# Designing a minibinder against a dinitrogenase iron-molybdenum cofactor biosynthesis domain

The target is a dinitrogenase iron-molybdenum cofactor biosynthesis domain-containing protein from Thermoplasmata, possibly just one domain of it. Its site is a mostly helical surface, faced by two helices and an early loop of an 85-residue minibinder.

Target sequence: MKVCIPCESPGGPDAAIATPFEETGVLDYYDVHPDGMFEHTSQMRNCGEATCSDPVDAIVGRKVEVVIVTSLSPSSLMRFHNEGVKVLVTDNPSVRATLDLLASGKLQELTMDRFAELGNNKR

Starting binder: NFSEYMPTKIEPDENGRIRLRYSEKGLRMFAKVLALFKQKNPKEFEKDMEKYREYLKRKGVLEEDIEEYFRTLEKWIEEEEKKLQ

Predicted starting complex, target first:
Amino acid sequence: MKVCIPCESPGGPDAAIATPFEETGVLDYYDVHPDGMFEHTSQMRNCGEATCSDPVDAIVGRKVEVVIVTSLSPSSLMRFHNEGVKVLVTDNPSVRATLDLLASGKLQELTMDRFAELGNNKR
Amino acid sequence: NFSEYMPTKIEPDENGRIRLRYSEKGLRMFAKVLALFKQKNPKEFEKDMEKYREYLKRKGVLEEDIEEYFRTLEKWIEEEEKKLQ
Repeated sequence: MKVCIPCESPGGPDAAIATPFEETGVLDYYDVHPDGMFEHTSQMRNCGEATCSDPVDAIVGRKVEVVIVTSLSPSSLMRFHNEGVKVLVTDNPSVRATLDLLASGKLQELTMDRFAELGNNKR
Repeated sequence: NFSEYMPTKIEPDENGRIRLRYSEKGLRMFAKVLALFKQKNPKEFEKDMEKYREYLKRKGVLEEDIEEYFRTLEKWIEEEEKKLQ
């Protein structure tokens, strides 16, 4: 499973997941296997000296199956939906703990109806 | 149910023009999400709507479709806001 986890600098499994998603500076990419093993395959810094790249565009360009966030804006969710990227939500800010939750099948997909039910309390 | 609540789709028509399609059910659900978001985050709501408009333009979506979409969406957001009062 090809996964993106937007995170705080310097990234990697010991980093915190970006909050808010739209201001992420680091995009970490993982291959996550059914047995719970994962490989950190690449990293991208999302901000340059002049401008930051839009994180949705960057993630979509890498053709990942899944992005994992703590929260995101309604337009970011719609854009991932339009581009065929699944959004999973975590309430754990640790990248490593979140990868363990993913491997255990404990992360929920954030759909539009679920977003409406939760009332956008965190955003 | 992800497929049941797919509010929008971007696709070419038979002439290769990029169209924005939506289901009424999906767009009404999105309007509900946006009304709730606007209630708690009015400044972020305006920024978020502008970001989505800019995204549709970058995708090359036909301008008439963008205008019709936002006209419909804004109307349904107002209807959902009245339910919140």

All structures here, and all verdicts on whether a change helps, harms or preserves binding, are computed rather than measured. Changes are always in the binder, and each mutant is built from the current lead, initially the starting design.

## Y5K and D48Y

Would Y5K with D48Y alter how the binder binds the target?

Prediction: Yes, it binds far more weakly. In the lead, loop residue Y5 rests against target D113, and D48 in helix 2 hydrogen-bonds to target S73 and S75. The mutant cannot be placed reliably, so its contacts are unknown. Swapping a small carboxylate for a bulky ring plausibly disrupts the serine bonds, though Y5K may contribute. The lead stands.

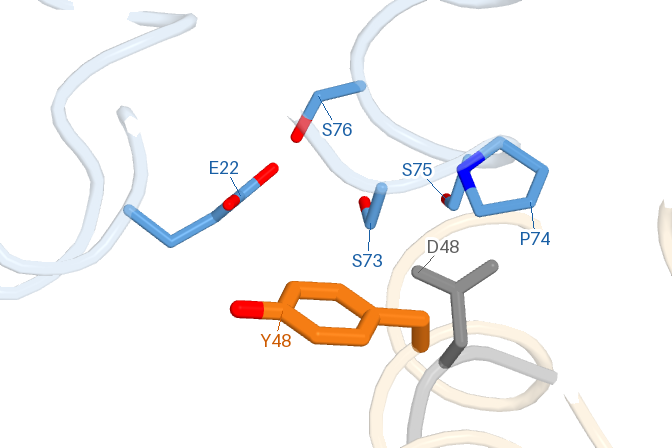
D48Y near target S73 and S75, with the old side chain gray, the new one orange and target residues blue. The close-ups each come from a single predicted structure, whose polar contacts are dashed; the text counts only contacts that most of the models share.

## M29I and V33A

Are M29I and V33A together affinity-enhancing, affinity-reducing or affinity-neutral?

Prediction: Affinity-enhancing. In helix 1, M29 only grazes the target, whereas I29 packs against its M112. A33 keeps valine's contacts with target F115 and A116 but gives up P74 and M112. A branched side chain paired with a smaller one may seat the helix better. This mutant becomes the current lead.

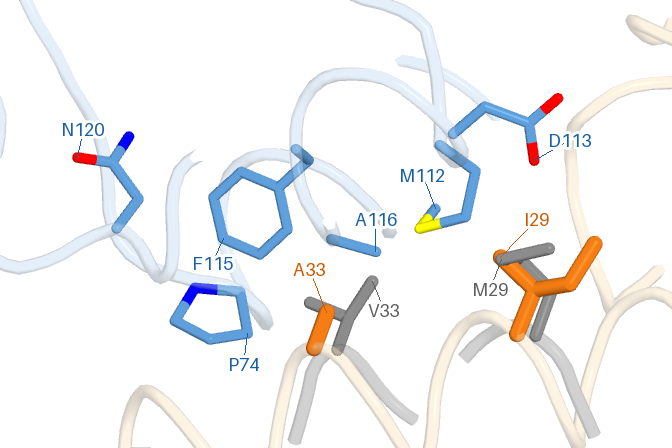
V33A and M29I beside target P74, M112, F115 and A116.

## K32R and K40E

Do K32R and K40E undermine what the current lead does well?

Prediction: No, they build on it. Neither new helix 1 side chain holds a steady contact, and K40's faint touch on target G119 and N121 disappears. Elsewhere, binder T8 gains a backbone hydrogen bond to target N82, so the benefit may be indirect. Both changes carry forward.

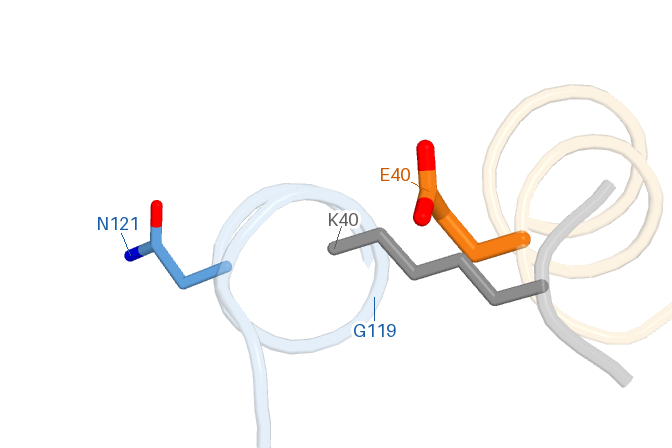
K40E near target G119 and N121.

## F2L and R58Q

Would F2L with R58Q bind any differently from the current lead?

Prediction: No, essentially no differently. Loop residue 2 leaves target T111 and M112. In helix 2, Q58 loses arginine's salt bridge to target D57, but also its proximity to the like-charged R79, effects that may cancel. The lead is kept.

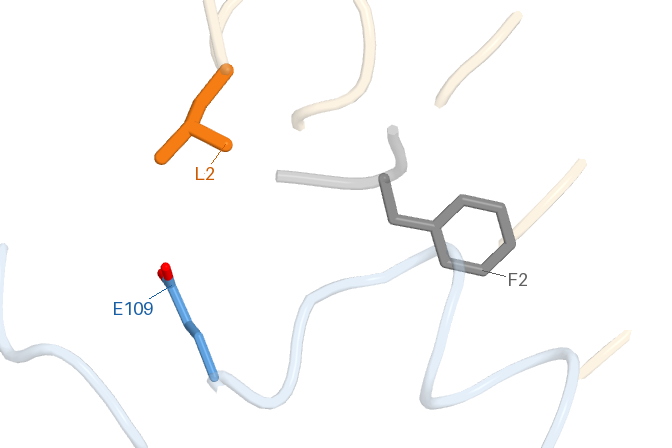
F2L near target E109, with the old binder laid onto the new pose.

## M6Y and L34I

How would you categorise the effect of M6Y and L34I on affinity?

Prediction: Affinity-neutral. Loop residue Y6 keeps methionine's contact with target H81, adds L77, and hydrogen-bonds to E109 and the L110 backbone. I34 in helix 1 meets target P74 as leucine does. Binder D48 loses a hydrogen bond to target S75, perhaps offsetting the gains. Neither change is adopted.

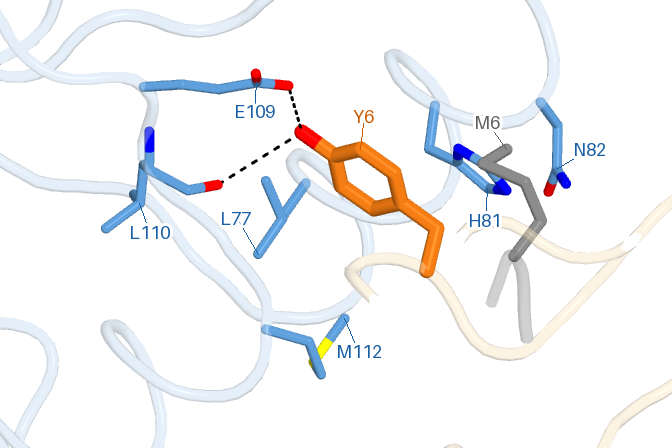
M6Y among target L77, H81, E109 and L110.

## A33M and F37V

Do A33M and F37V undercut the current lead?

Prediction: No, they keep pace. M33 adds target P74 to alanine's contacts, while V37, a helical turn away, nearly loses the phenylalanine's hold on that proline. One nonpolar contact may substitute for the other. The lead stays.

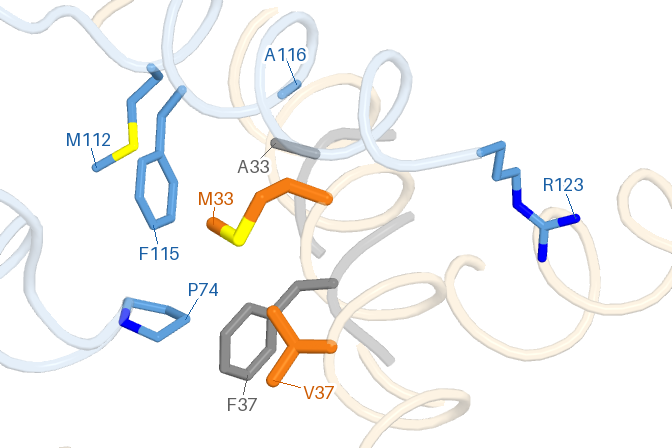
A33M and F37V around target P74, F115 and A116.

## D48L and Y52W

Would D48L with Y52W shift binding strength?

Prediction: Yes, binding is far weaker. L48 still touches target S75, but its hydrocarbon side chain cannot hydrogen-bond to the serines. W52, also in helix 2, keeps target M78 and R79 and adds S75, but loses tyrosine's bond to N82. Binder T8 also lets go of target M78 and N82. Lost polar bonds are the likely cost, and the mutant is dropped.

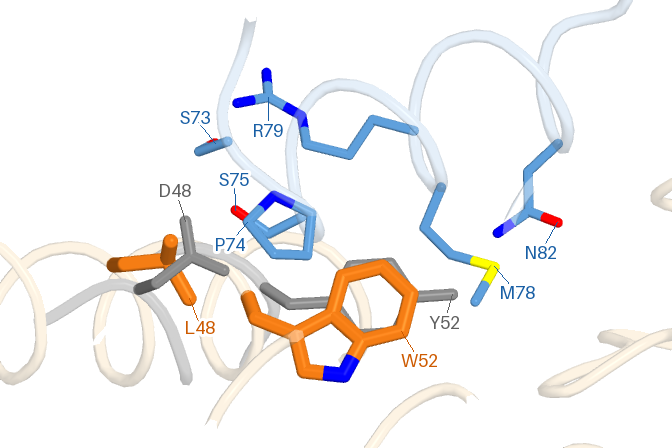
Y52W and D48L facing target S73, S75, M78, R79 and N82.

## F2Y and E44R

Do F2Y and E44R enhance, reduce or preserve affinity?

Prediction: Affinity-reducing. Y2 loses phenylalanine's packing on target T111 and M112. In helix 2, R44 reaches target P20 and forms a salt bridge with E22, where glutamate has no steady partner. F2L sheds the same packing in a neutral mutant, so the contacts leave this decline unexplained. The lead remains.

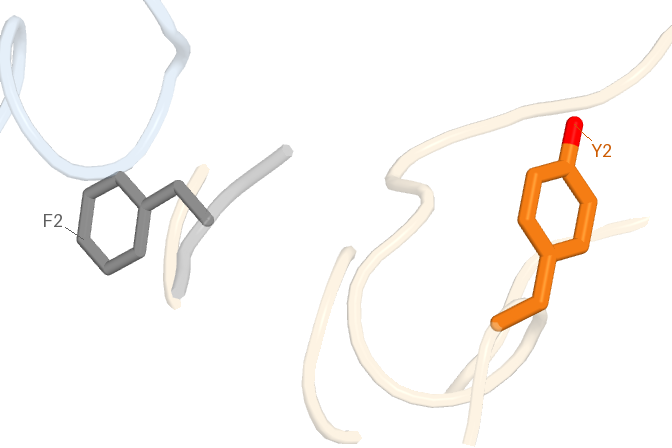
F2Y with the old binder laid onto the new pose and no target residue close enough to draw.

## P7A and Y52I

Do P7A and Y52I undermine the current lead's strengths?

Prediction: No, they improve on them. Loop residue A7 gives up proline's contacts with target M78 and M112. I52 trades tyrosine's R79 contact and N82 hydrogen bond for S75, while keeping M78. Meanwhile, binder R32 gains a hydrogen bond to the target's A116 backbone, and binder A33 reaches target P74. Smaller side chains may let helix 1 settle more snugly. This mutant is the new lead.

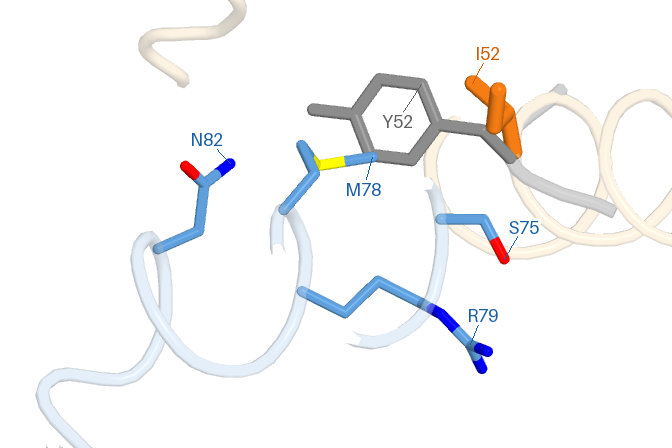
Y52I beside target S75, M78, R79 and N82.

## F30V and K59Q

Would F30V with K59Q bind any differently?

Prediction: Yes, more weakly. F30 in helix 1 spans target P74, M78 and M112, but the shorter valine reaches only M78. In helix 2, uncharged Q59 loses lysine's salt bridge to target E83. Either loss could account for the decline, and the lead is retained.

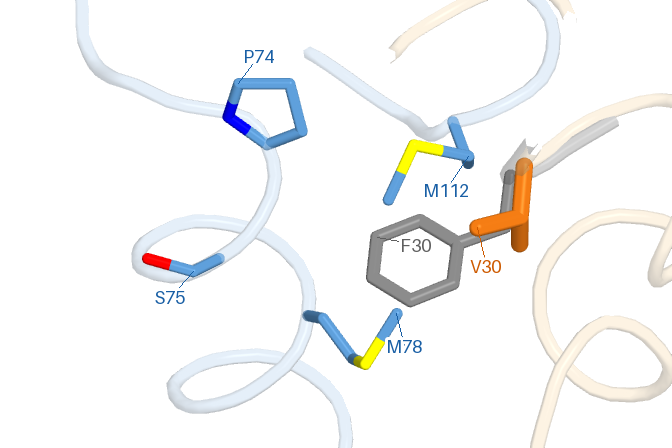
F30V facing target P74, M78 and M112.

## D48E and K59P

Which category fits D48E with K59P: affinity-enhancing, affinity-reducing or affinity-neutral?

Prediction: Affinity-reducing. E48 preserves aspartate's hydrogen bonds to target S73 and S75. P59 loses the salt bridge to target E83, and binder R58 switches to that partner from D57. Proline may also distort helix 2, making it the likelier culprit, although glutamate's extra length could matter. Neither change is kept.

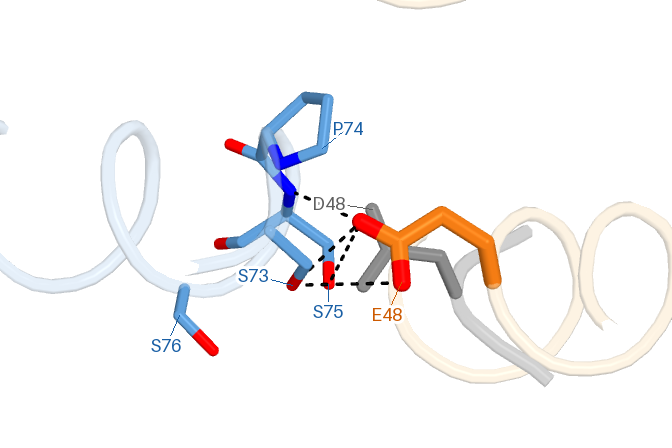
D48E beside target S73 and S75.

## L34M and D48L

Do L34M and D48L compromise the current lead?

Prediction: Yes, severely. M34 keeps leucine's contact with target P74. L48 lies against target S73 and S75 without aspartate's hydrogen bonds, probably leaving their polar groups unsatisfied. Both D48L mutants fare far worse despite different partner changes, which points to position 48. The lead holds.

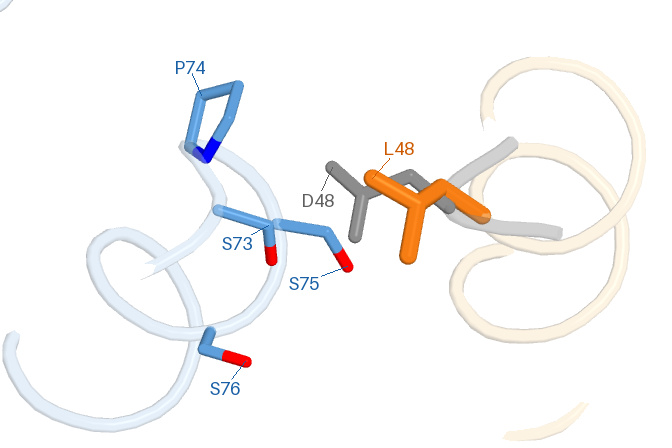
D48L against target S73 and S75.

## R32K and K51D

Would R32K with K51D make a difference to binding?

Prediction: No, essentially none. K32 still packs on target A116 but lacks arginine's bond to its backbone. In helix 2, D51 only brushes target S75, losing both lysine's packing and its charge repulsion with R79. Binder R58 gains a salt bridge to target D54, so gains and losses may balance. The lead is unchanged.

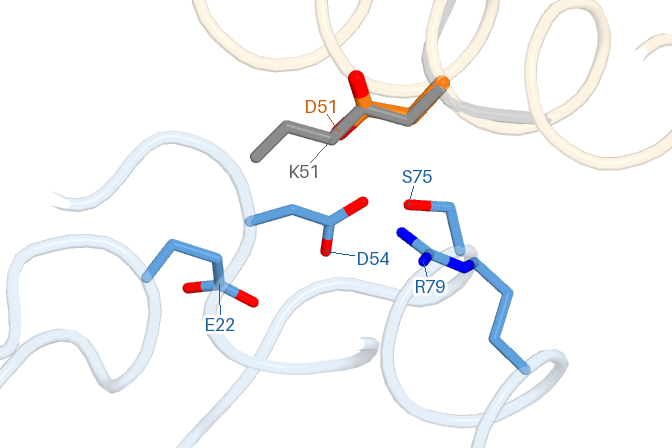
K51D near target D54, S75 and R79.

## Y5V and R58Y

How would you classify the effect of Y5V and R58Y on affinity?

Prediction: Affinity-neutral. Position 5 has no steady contact as either tyrosine or valine. Y58 gives up the salt bridge to target D57 and the repulsion with R79, again suggesting that arginine offers little net benefit. Neither change carries forward.

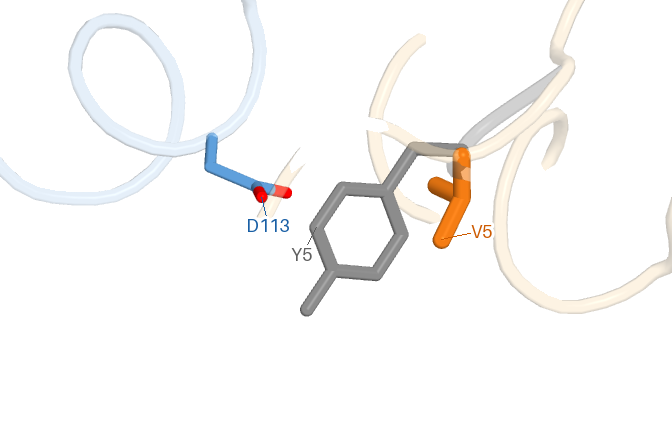
Y5V near target D113.

## I29V and R58H

Do I29V and R58H erode what the current lead does well?

Prediction: No, they keep pace. V29 packs on target M112 and D113 as isoleucine does, so the smaller branched residue seems sufficient. H58 loses arginine's charged contacts, like the other replacements there. The lead stays.

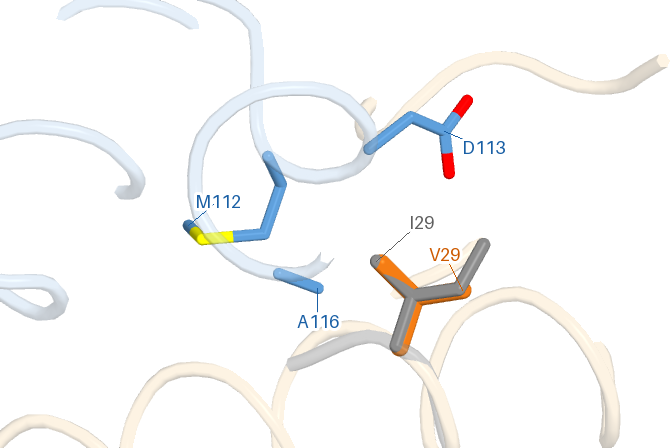
I29V beside target M112, D113 and A116.

## F30V and K51E

Would F30V with K51E alter binding relative to the current lead?

Prediction: Yes, it is weaker. V30 only skims target M112, losing the ring's broad nonpolar contact. E51 turns repulsion with target R79 into a salt bridge, but sits near the negative D54. Both F30V mutants decline, which implicates the missing ring without isolating it. The lead is kept.

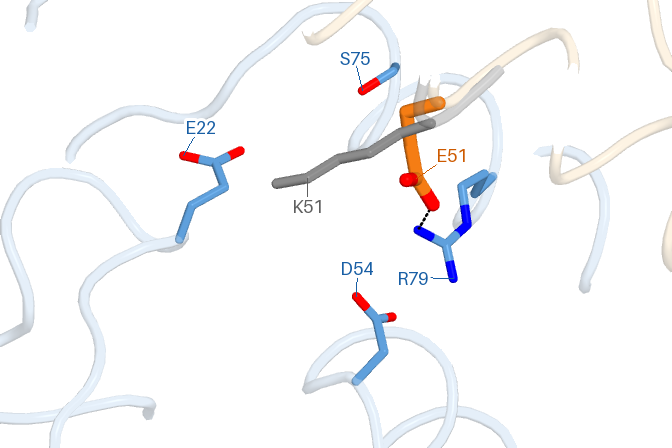
K51E among target D54, S75 and R79.

## D48Y and Y55E

Are D48Y and Y55E affinity-enhancing, affinity-reducing or affinity-neutral?

Prediction: Strongly affinity-reducing. The changes replace the aspartate bonded to the target's serines and a helix 2 tyrosine that packs on target M78 and R79 and hydrogen-bonds to E83. No dependable pose emerges. The earlier D48Y mutant behaves likewise, so Y55E's share is unknown. The lead stands.

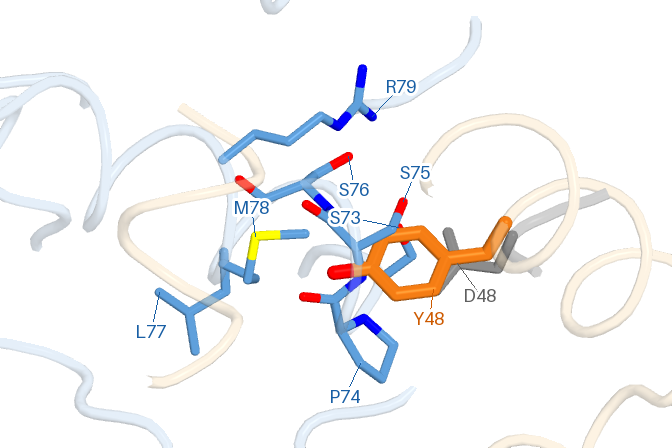
D48Y near target S73 and S75, with the mutant laid onto the earlier design's pose.

## What this target wants from a binder

The best design carries P7A, M29I, K32R, V33A, K40E and Y52I. It is predicted to bind far better than the start, with a confidently modelled interface.

Final binder: NFSEYMATKIEPDENGRIRLRYSEKGLRIFARALALFKQENPKEFEKDMEKIREYLKRKGVLEEDIEEYFRTLEKWIEEEEKKLQ

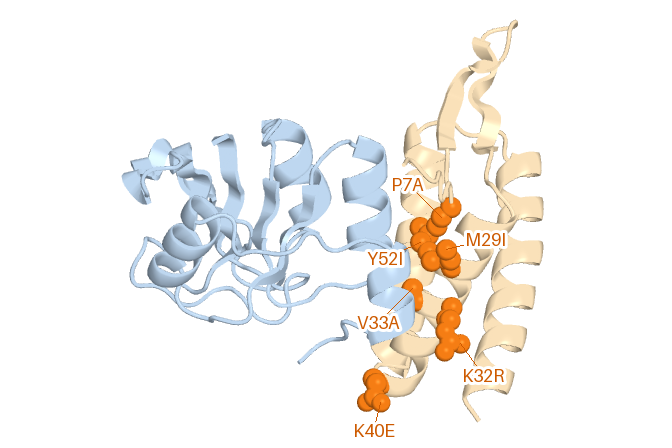
The final complex, with the target pale blue, the binder pale orange and side chains that differ from the start as orange spheres.

Because the changes come in pairs, individual roles are inferred. The predictions most clearly favor aspartate at binder position 48, hydrogen-bonding to target S73 and S75. Glutamate keeps those bonds but shows no advantage.

They also favor nonpolar cover for target P74, M78 and M112: a large ring at binder position 30, a branched residue at 29 and compact isoleucine at 52, with alanine sufficient at 33. Further along helix 2, Y55 and the positive K59 engage target E83 and appear worth keeping. Binder positions 32 and 58 look more tolerant.

The predictions argue against leucine or tyrosine at 48, shrinking F30 to valine, and glutamine or proline at 59. They also caution against assuming that an extra hydrogen bond or salt bridge makes a better design.